# Reshaping a minibinder against a Bacteroides DUF5043 protein

We begin with a 64-residue minibinder that lays two helices and a short strand against its target, a DUF5043 domain-containing protein from Bacteroides. Every structure and binding outcome we discuss comes from computation, not from measurement.

Here is the target: MKTLIIFISILFSATYMYAQTNYYATTKTFNQDGYIYQCDVRASGFVTLYNKSNKLINVYPVYKNTGESFVQTDAGIKLLESDTWTRSKRFSIVNAAFSDSEKQRIKGYDFNIKMYINSSTGRVDEVSFEFHRSGPFATIPVSVYRKIETEIKKELWFTLTAEGKMLSYIFYWWAQEPK

And here is the starting design: MRSIERLLDAFADNFPDPGERELARKILEKLIKGRKDSDFEVSLSPQIQDAVMEAAAEYLEEEE

Here is the predicted structure of the unmutated complex.
Amino acid sequence: MKTLIIFISILFSATYMYAQTNYYATTKTFNQDGYIYQCDVRASGFVTLYNKSNKLINVYPVYKNTGESFVQTDAGIKLLESDTWTRSKRFSIVNAAFSDSEKQRIKGYDFNIKMYINSSTGRVDEVSFEFHRSGPFATIPVSVYRKIETEIKKELWFTLTAEGKMLSYIFYWWAQEPK
Amino acid sequence: MRSIERLLDAFADNFPDPGERELARKILEKLIKGRKDSDFEVSLSPQIQDAVMEAAAEYLEEEE
Repeated sequence: MKTLIIFISILFSATYMYAQTNYYATTKTFNQDGYIYQCDVRASGFVTLYNKSNKLINVYPVYKNTGESFVQTDAGIKLLESDTWTRSKRFSIVNAAFSDSEKQRIKGYDFNIKMYINSSTGRVDEVSFEFHRSGPFATIPVSVYRKIETEIKKELWFTLTAEGKMLSYIFYWWAQEPK
Repeated sequence: MRSIERLLDAFADNFPDPGERELARKILEKLIKGRKDSDFEVSLSPQIQDAVMEAAAEYLEEEE
């Protein structure tokens, strides 16, 4: 069962990629529509896609007062207060960014959305995206991801715990299939 | 023969803290299960998250 499902998904993705533009096959920069996006492709084939003005992509979160690296454990340090609205909002933003045809093309797959949250204001300072260059999200134009970044920064804010305020920033990510 | 343990061992330098390693294991198990519409809502460092995604990709490739 699992092996058959994986083969069908892999075969479908390969066929789909041959019929569609792949925007993210190699590391490159997109300069369009008043913004600059960077696509970094790792040896594994994973793409990190982000606004080139982002400064936190390769910056490890640290405690502000000591400069020591932040270590997240299974025991959990709660950095953000619980709420009921931010999950619904960020899922809605992502879902709304894709066209109906794009949703059909990516059906059955998810991608990663990453937020770099300001530890003083609770606003989202930076956003990046992650997916495999062989998957269907590689066929989605940069403008869709830029819309998600813009709307996340515009619409989301988080209430910080005392622990969250101690960090240089708070990293938060999720995987989503846009529907 | 625990593929997940082998992958965690291969990436051990990315998870030096035992609690961090257990968190990575839980995320890796969820990713390998292929749960769609999954919401991890996990505050990890970007570097640790990157390592978990690399391990998940390697696991799926080995299943081939």

On binder helix 2, L23 lies along target loop residues Q72 to D74, and I27 rests on target W173. Around the strand, binder D39 and E41 pair with target R87 and R90. Helix 3 offers D50 and E54 to target R42, while its M53 and A57 cover target F46. Each trial modifies the best design so far, which we call the baseline.

## Trial 1: G19→Y and A57→M

Binder G19, in helix 2, shares a backbone hydrogen bond with target D74, and A57, in helix 3, touches target F46. Enlarging both is predicted to be deleterious. The binder can no longer be placed reliably, so crowding is only a guess at the cause. We keep the starting design.

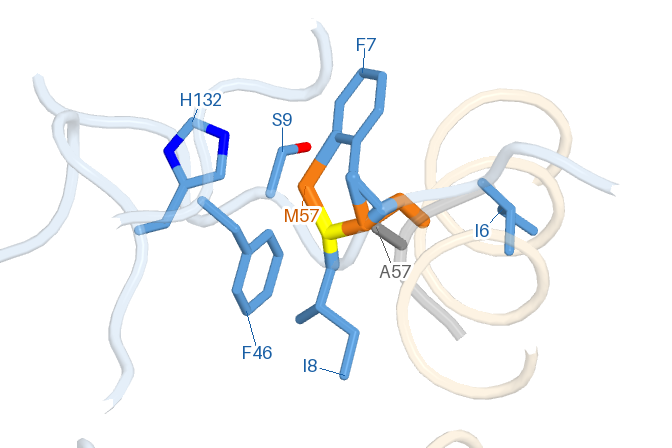
A57→M near target F46 and H132, with the old side chain gray, the new one orange and target residues blue. Here and below, any dashes link polar atoms that lie close in one sampled model; the text follows the consensus of the predictions, so the two can differ.

## Trial 2: Q47→K and E54→Y

Both mutations fall in helix 3, where Q47 leans on target Y60 and E54 forms a salt bridge with target R42 and a hydrogen bond with target S44. The pair is computed to be unfavorable, and we drop it. No dependable binding arrangement emerges, perhaps because tyrosine cannot supply the negative charge that complements arginine.

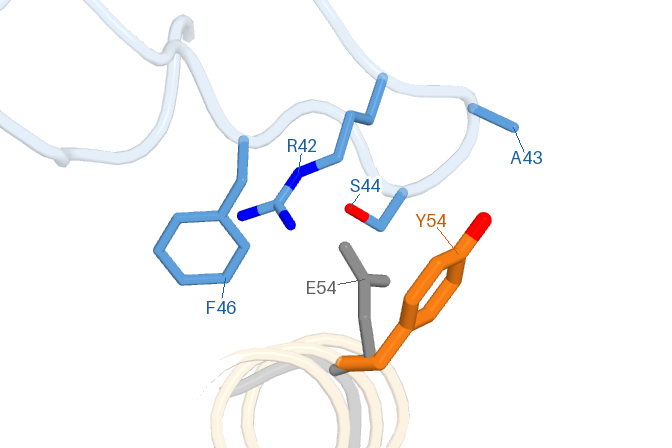
E54→Y beside target R42, S44 and F46.

## Trial 3: G19→Y and Q47→L

Tyrosine again replaces the glycine beside target D74, now with leucine replacing the glutamine against target Y60. This is predicted to be damaging, so the baseline stands. The binder's position is again uncertain. Suspicion falls on the recurring tyrosine, although it has not been tested alone.

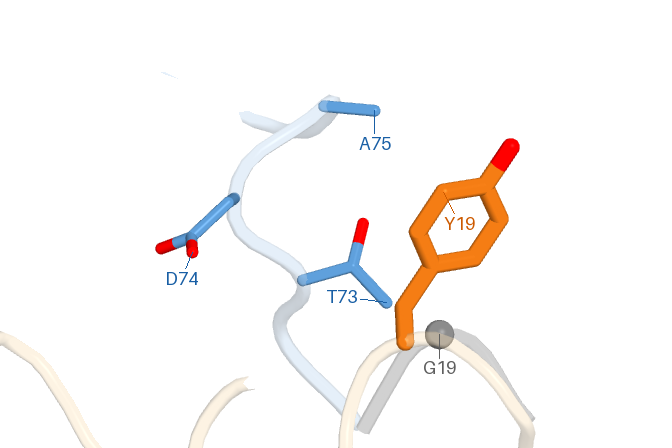
G19→Y beside target T73, D74 and A75.

## Trial 4: S38→L and S45→F

Next come two binder serines: S38, in the strand, grazes target A175, and S45, in a loop, brushes target P61 and F171. Making them large and hydrophobic is predicted to be deleterious, and both serines stay. There is no trustworthy complex to inspect, but a light contact may not mean there is room to fill.

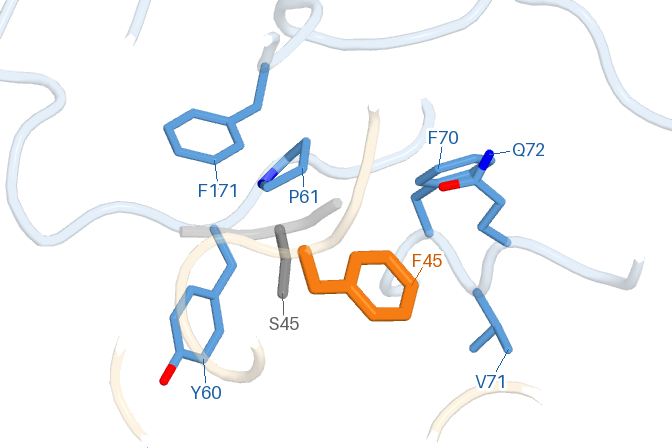
S45→F among target Y60, P61, F70 and F171.

## Trial 5: Q47→R and E54→D

We return to binder Q47, against target Y60, and E54, bonded to target R42 and S44. These mutations are predicted to be beneficial, and both enter the baseline.

Binder R47 still lies against the tyrosine. D54 keeps the salt bridge and hydrogen bond and now also nestles against target S44. The shorter acid may fit more snugly, or arginine's flat end may suit the aromatic ring; we cannot separate the two.

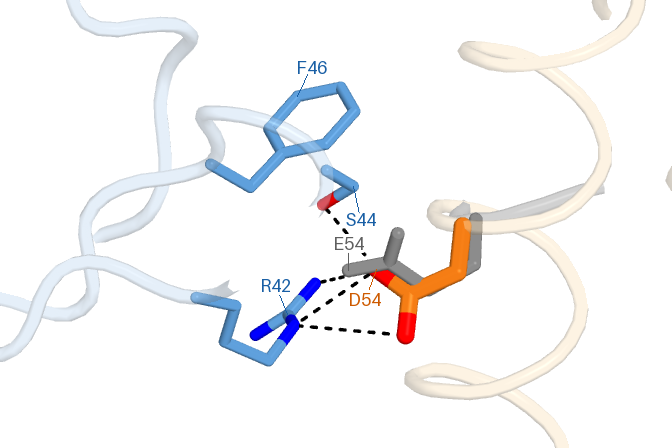
E54→D with target R42, S44 and F46.

## Trial 6: D39→V and E41→I

Binder D39, in the strand, pairs with target R87 and touches target F91, while E41, just beyond it, rests on target Y172. Exchanging these acids for branched hydrophobic residues is computed to be unfavorable, so we retain them. The docking becomes uncertain. Plausibly, this arginine-bearing patch needs a negative partner despite its aromatic rings.

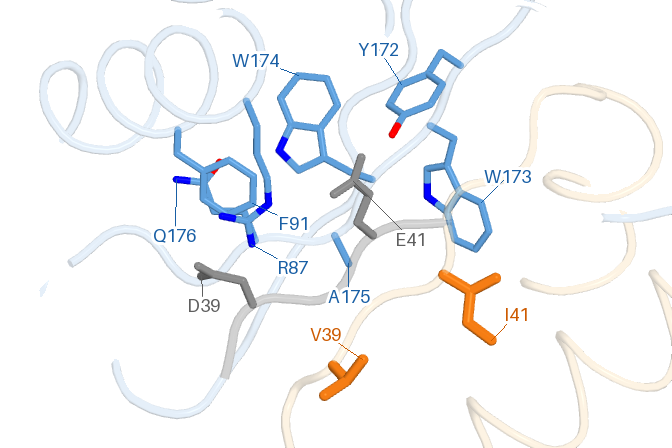
D39→V and E41→I, laid onto the earlier design's pose, near target R87, F91 and Y172.

## Trial 7: S38→T, R47→D and D50→N

In this baseline, binder S38 has no consistent partner and R47 touches target Y60. Binder D50, in helix 3, bridges to target R42 and K114, close to the like charge of target E130. The combination is predicted to be damaging and is set aside.

Binder T38 and D37 gain backbone hydrogen bonds to target A175, while D47 only skims target N58. Binder N50 hydrogen-bonds to target R42 but cannot form salt bridges. That loss may outweigh the gains along the strand.

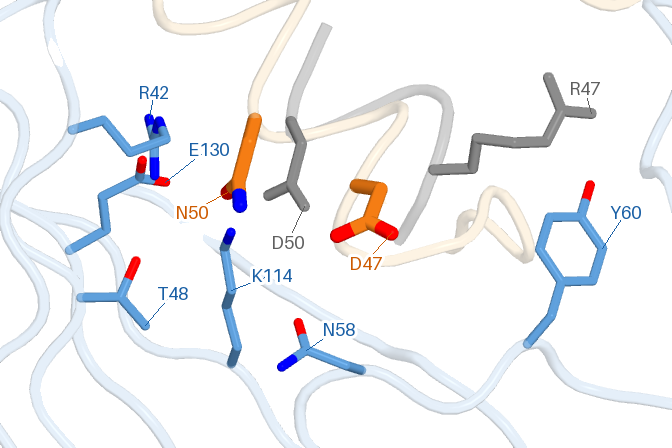
D50→N and R47→D with target R42, N58, Y60, K114 and E130.

## Trial 8: P46→V and R47→E

At the start of helix 3, binder P46 tucks against target Y60, P61 and F171, and R47 also meets that tyrosine. Replacing both is predicted to be strongly deleterious, and the baseline holds. The model finds no convincing placement. Proline's rigid ring may both start the helix and fit this surface, though the neighboring charge reversal could matter too.

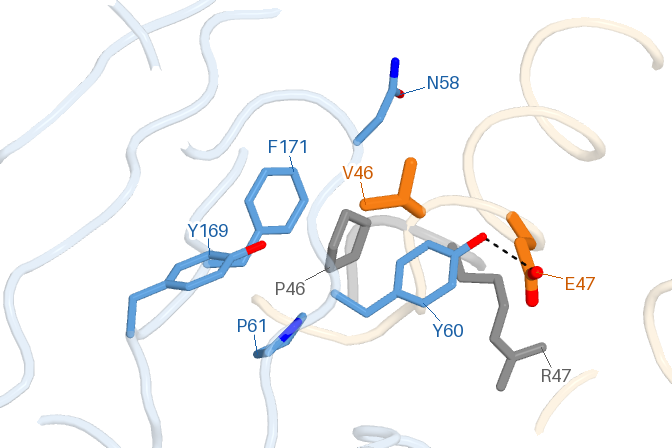
P46→V and R47→E near target Y60, P61 and F171.

## Trial 9: L31→F, S38→T, E41→D and S43→T

Binder L31, in helix 2, and S38 make no lasting target contact. In the loop after the strand, E41 touches target Y172, and S43 lightly brushes target Q72 and F171 to W173. Together, the mutations are predicted to be advantageous, and we carry all four forward.

Binder F31 reaches target W173, and T43 settles against target L79, L80 and Y172. Binder D41 forms salt bridges with target R87 and R90 and a hydrogen bond with target Y172. Added packing and charge pairing probably offset losses in helix 3, where D50 trades its bridge to target R42 for a hydrogen bond to target Y60.

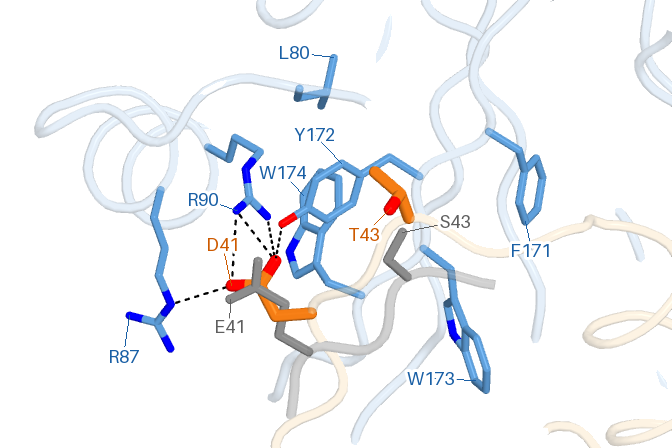
S43→T and E41→D with target L80, R87, R90 and Y172.

## Trial 10: A12→P, D37→N and D50→N

Binder A12, in helix 1, and D37, in a loop, have no regular target partner; D50 hydrogen-bonds to target Y60. This set is computed to be highly unfavorable, and we discard it. Without a reliable complex we can only speculate: proline may disrupt helix 1, and removing the charge at position 50 may add to the cost.

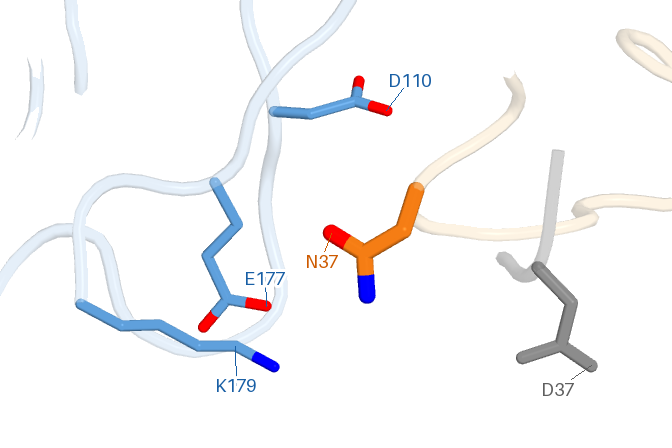
D37→N, laid onto the earlier design's pose, near target D110, E177 and K179.

## Trial 11: P16→K and D37→N

Here both mutations affect binder loop residues that lack steady contact with the target. The pair is predicted to be beneficial and joins the baseline. Neither new residue finds a steady partner, so contacts do not explain the gain. It does suggest that D37→N was not the main problem in trial 10.

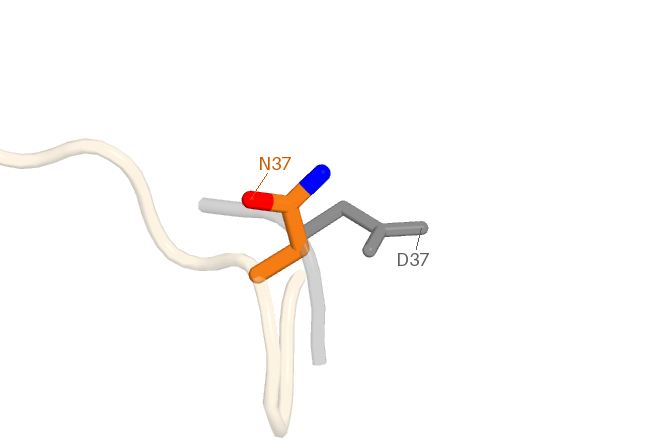
D37→N, with no target residue close enough to be drawn.

## Trial 12: R35→K and D50→I

Binder R35 sits in a loop without a persistent target contact, while D50 bonds to target Y60. The result is predicted to be severely damaging, and neither mutation is kept.

Binder K35 remains unengaged, I50 merely grazes target R42 and Y60, and S45 loses a backbone hydrogen bond to target Q72. Isoleucine is the likelier culprit, since its side chain offers neither charge nor hydrogen bonding to this polar patch.

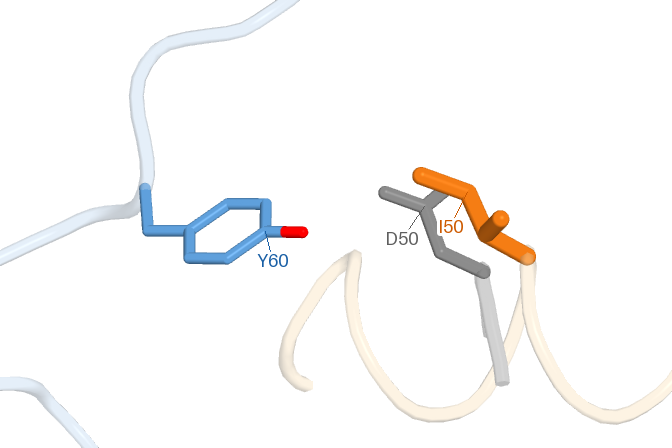
D50→I beside target Y60.

## Trial 13: D41→E and R47→Q

These mutations restore two starting residues. Binder D41 currently engages target R87, R90, Y172 and W174, and R47 lies on target Y60. The reversal is computed to be strongly unfavorable, leaving the baseline unchanged.

Binder Q47 keeps its contact, but E41 hardly reaches target Y172. The binder shifts and, despite new salt bridges elsewhere, loses backbone hydrogen bonds to target W173 and A175. Glutamate's extra length may fit poorly in this version of the loop.

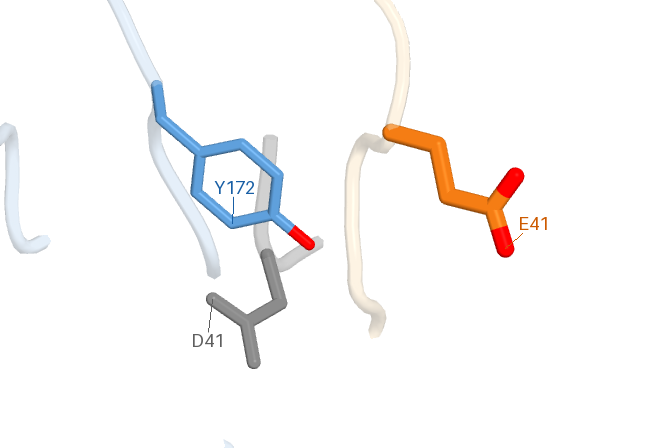
D41→E near target Y172, with the old binder laid onto the new pose.

## Trial 14: T43→V and A57→M

Binder T43 contacts target L79, L80 and Y172, and A57 sits against target S44 and F46. The change is predicted to be deleterious, so we leave it behind.

Binder V43 loses target L80 but gains a backbone hydrogen bond to target Q72. M57 keeps alanine's partners, while binder Q49 loses its bond to target K114. Methionine may nudge helix 3, or threonine's hydroxyl may help shape the loop.

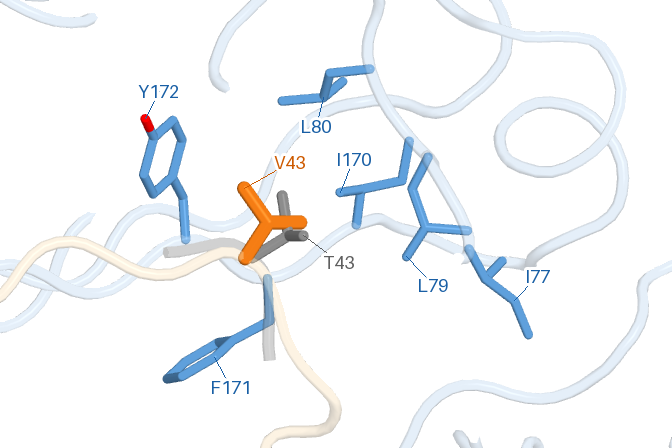
T43→V among target L79, L80, F171 and Y172.

## Trial 15: S45→T and R47→S

Binder S45 touches target F70 and makes a backbone hydrogen bond with target Q72; R47 rests on target Y60. This pair is predicted to be highly damaging, and the baseline stays.

Binder T45 touches target Y60 and F70 but loses the hydrogen bond, and S47 scarcely meets the tyrosine. Binder D41 also loses its bridge to target R87. Branching at position 45 may disturb the whole loop.

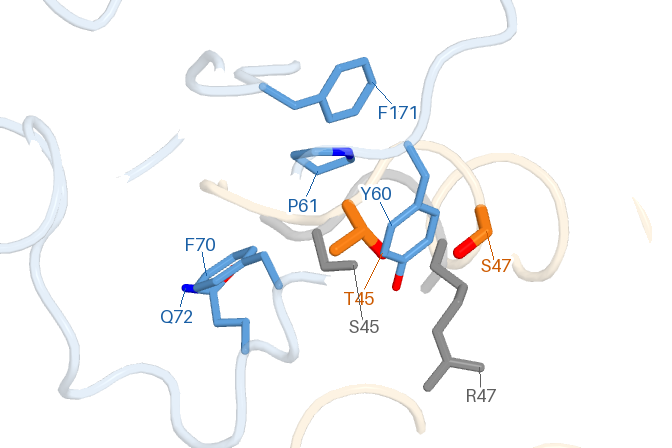
S45→T and R47→S near target Y60, F70 and Q72.

## Trial 16: K26→Q and M53→I

Binder K26, in helix 2, has no stable partner in this baseline, while M53, in helix 3, lies against target F46 and E130. The mutations are predicted to be neutral and are not adopted. Q26 stays free and I53 keeps the same neighbors, suggesting that either hydrophobic side chain can serve here.

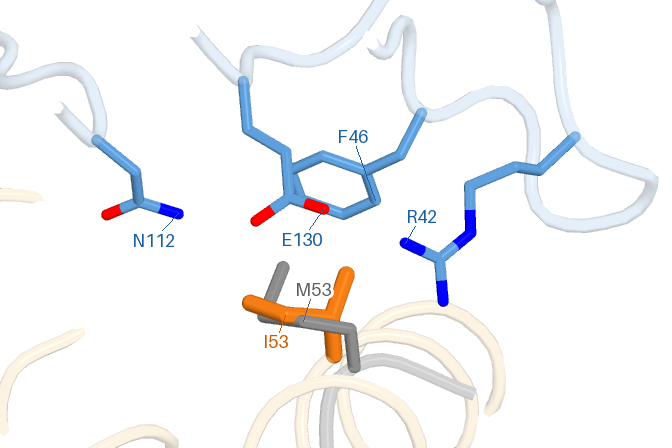
M53→I with target R42, F46, N112 and E130.

## Trial 17: R47→D, I48→V and A56→Y

All three sit in binder helix 3: R47 touches target Y60, I48 skims target Q72, and A56 has no steady contact. The combination is predicted to be strongly advantageous and becomes the baseline.

Binder Y56 now lies against target F46, while D47 and V48 make little or no contact. The binder shifts, bringing K16 onto target Y60 and V71, although D41 loses its bridge to target R87. The aromatic contact and the repositioning are plausible causes, but no mutation is isolated.

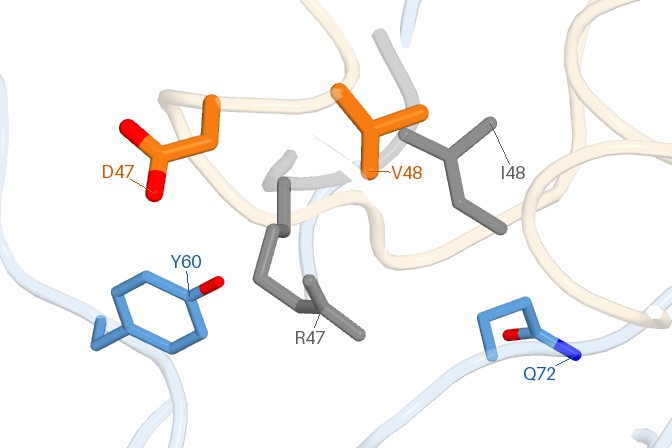
R47→D and I48→V near target Y60 and Q72.

## What this target wants

The best design is the one from trial 17, predicted to be far more favorable than the start. It carries P16→K, L31→F, D37→N, S38→T, E41→D, S43→T, Q47→D, I48→V, E54→D and A56→Y.

Its sequence is: MRSIERLLDAFADNFKDPGERELARKILEKFIKGRKNTDFDVTLSPDVQDAVMDAYAEYLEEEE

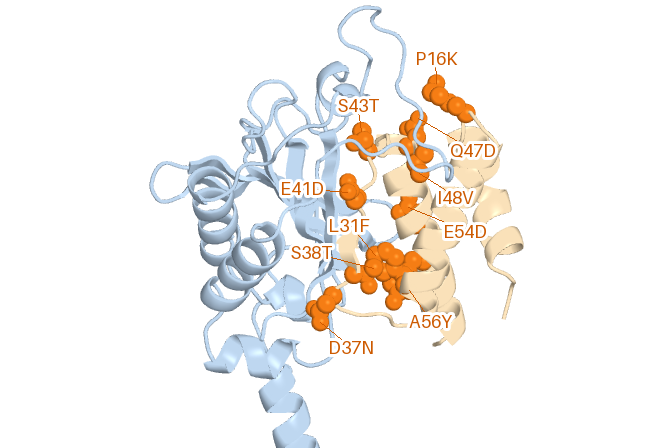
The final complex, with the target pale blue, the binder pale orange and side chains that differ from the start as orange spheres.

Because the mutations came in groups, our lessons are inferences. The predictions favor hydrophobic cover for the target's aromatic rings: binder I27, F31 and F40 on target W173, and binder M53, Y56 and a small A57 on target F46. Isoleucine also appears tolerated at position 53.

They also favor acids facing the target's arginines. In the final model, binder D50 and D54 pair with target R42, and binder D39 with target R87 and R90, while D41 rests on target Y172. Binder N37, T38 and F40 secure the strand region through backbone hydrogen bonds to target A175 or W173. Compact residues seem to suit the close approaches, namely binder G19, T43, S45 and P46, whereas position 47 shows no consistent charge preference.

Finally, the predictions argue against removing the binder's acids at 39, 41, 50 or 54, adding bulk at 19, 45 or 57, replacing P46, or putting proline into helix 1.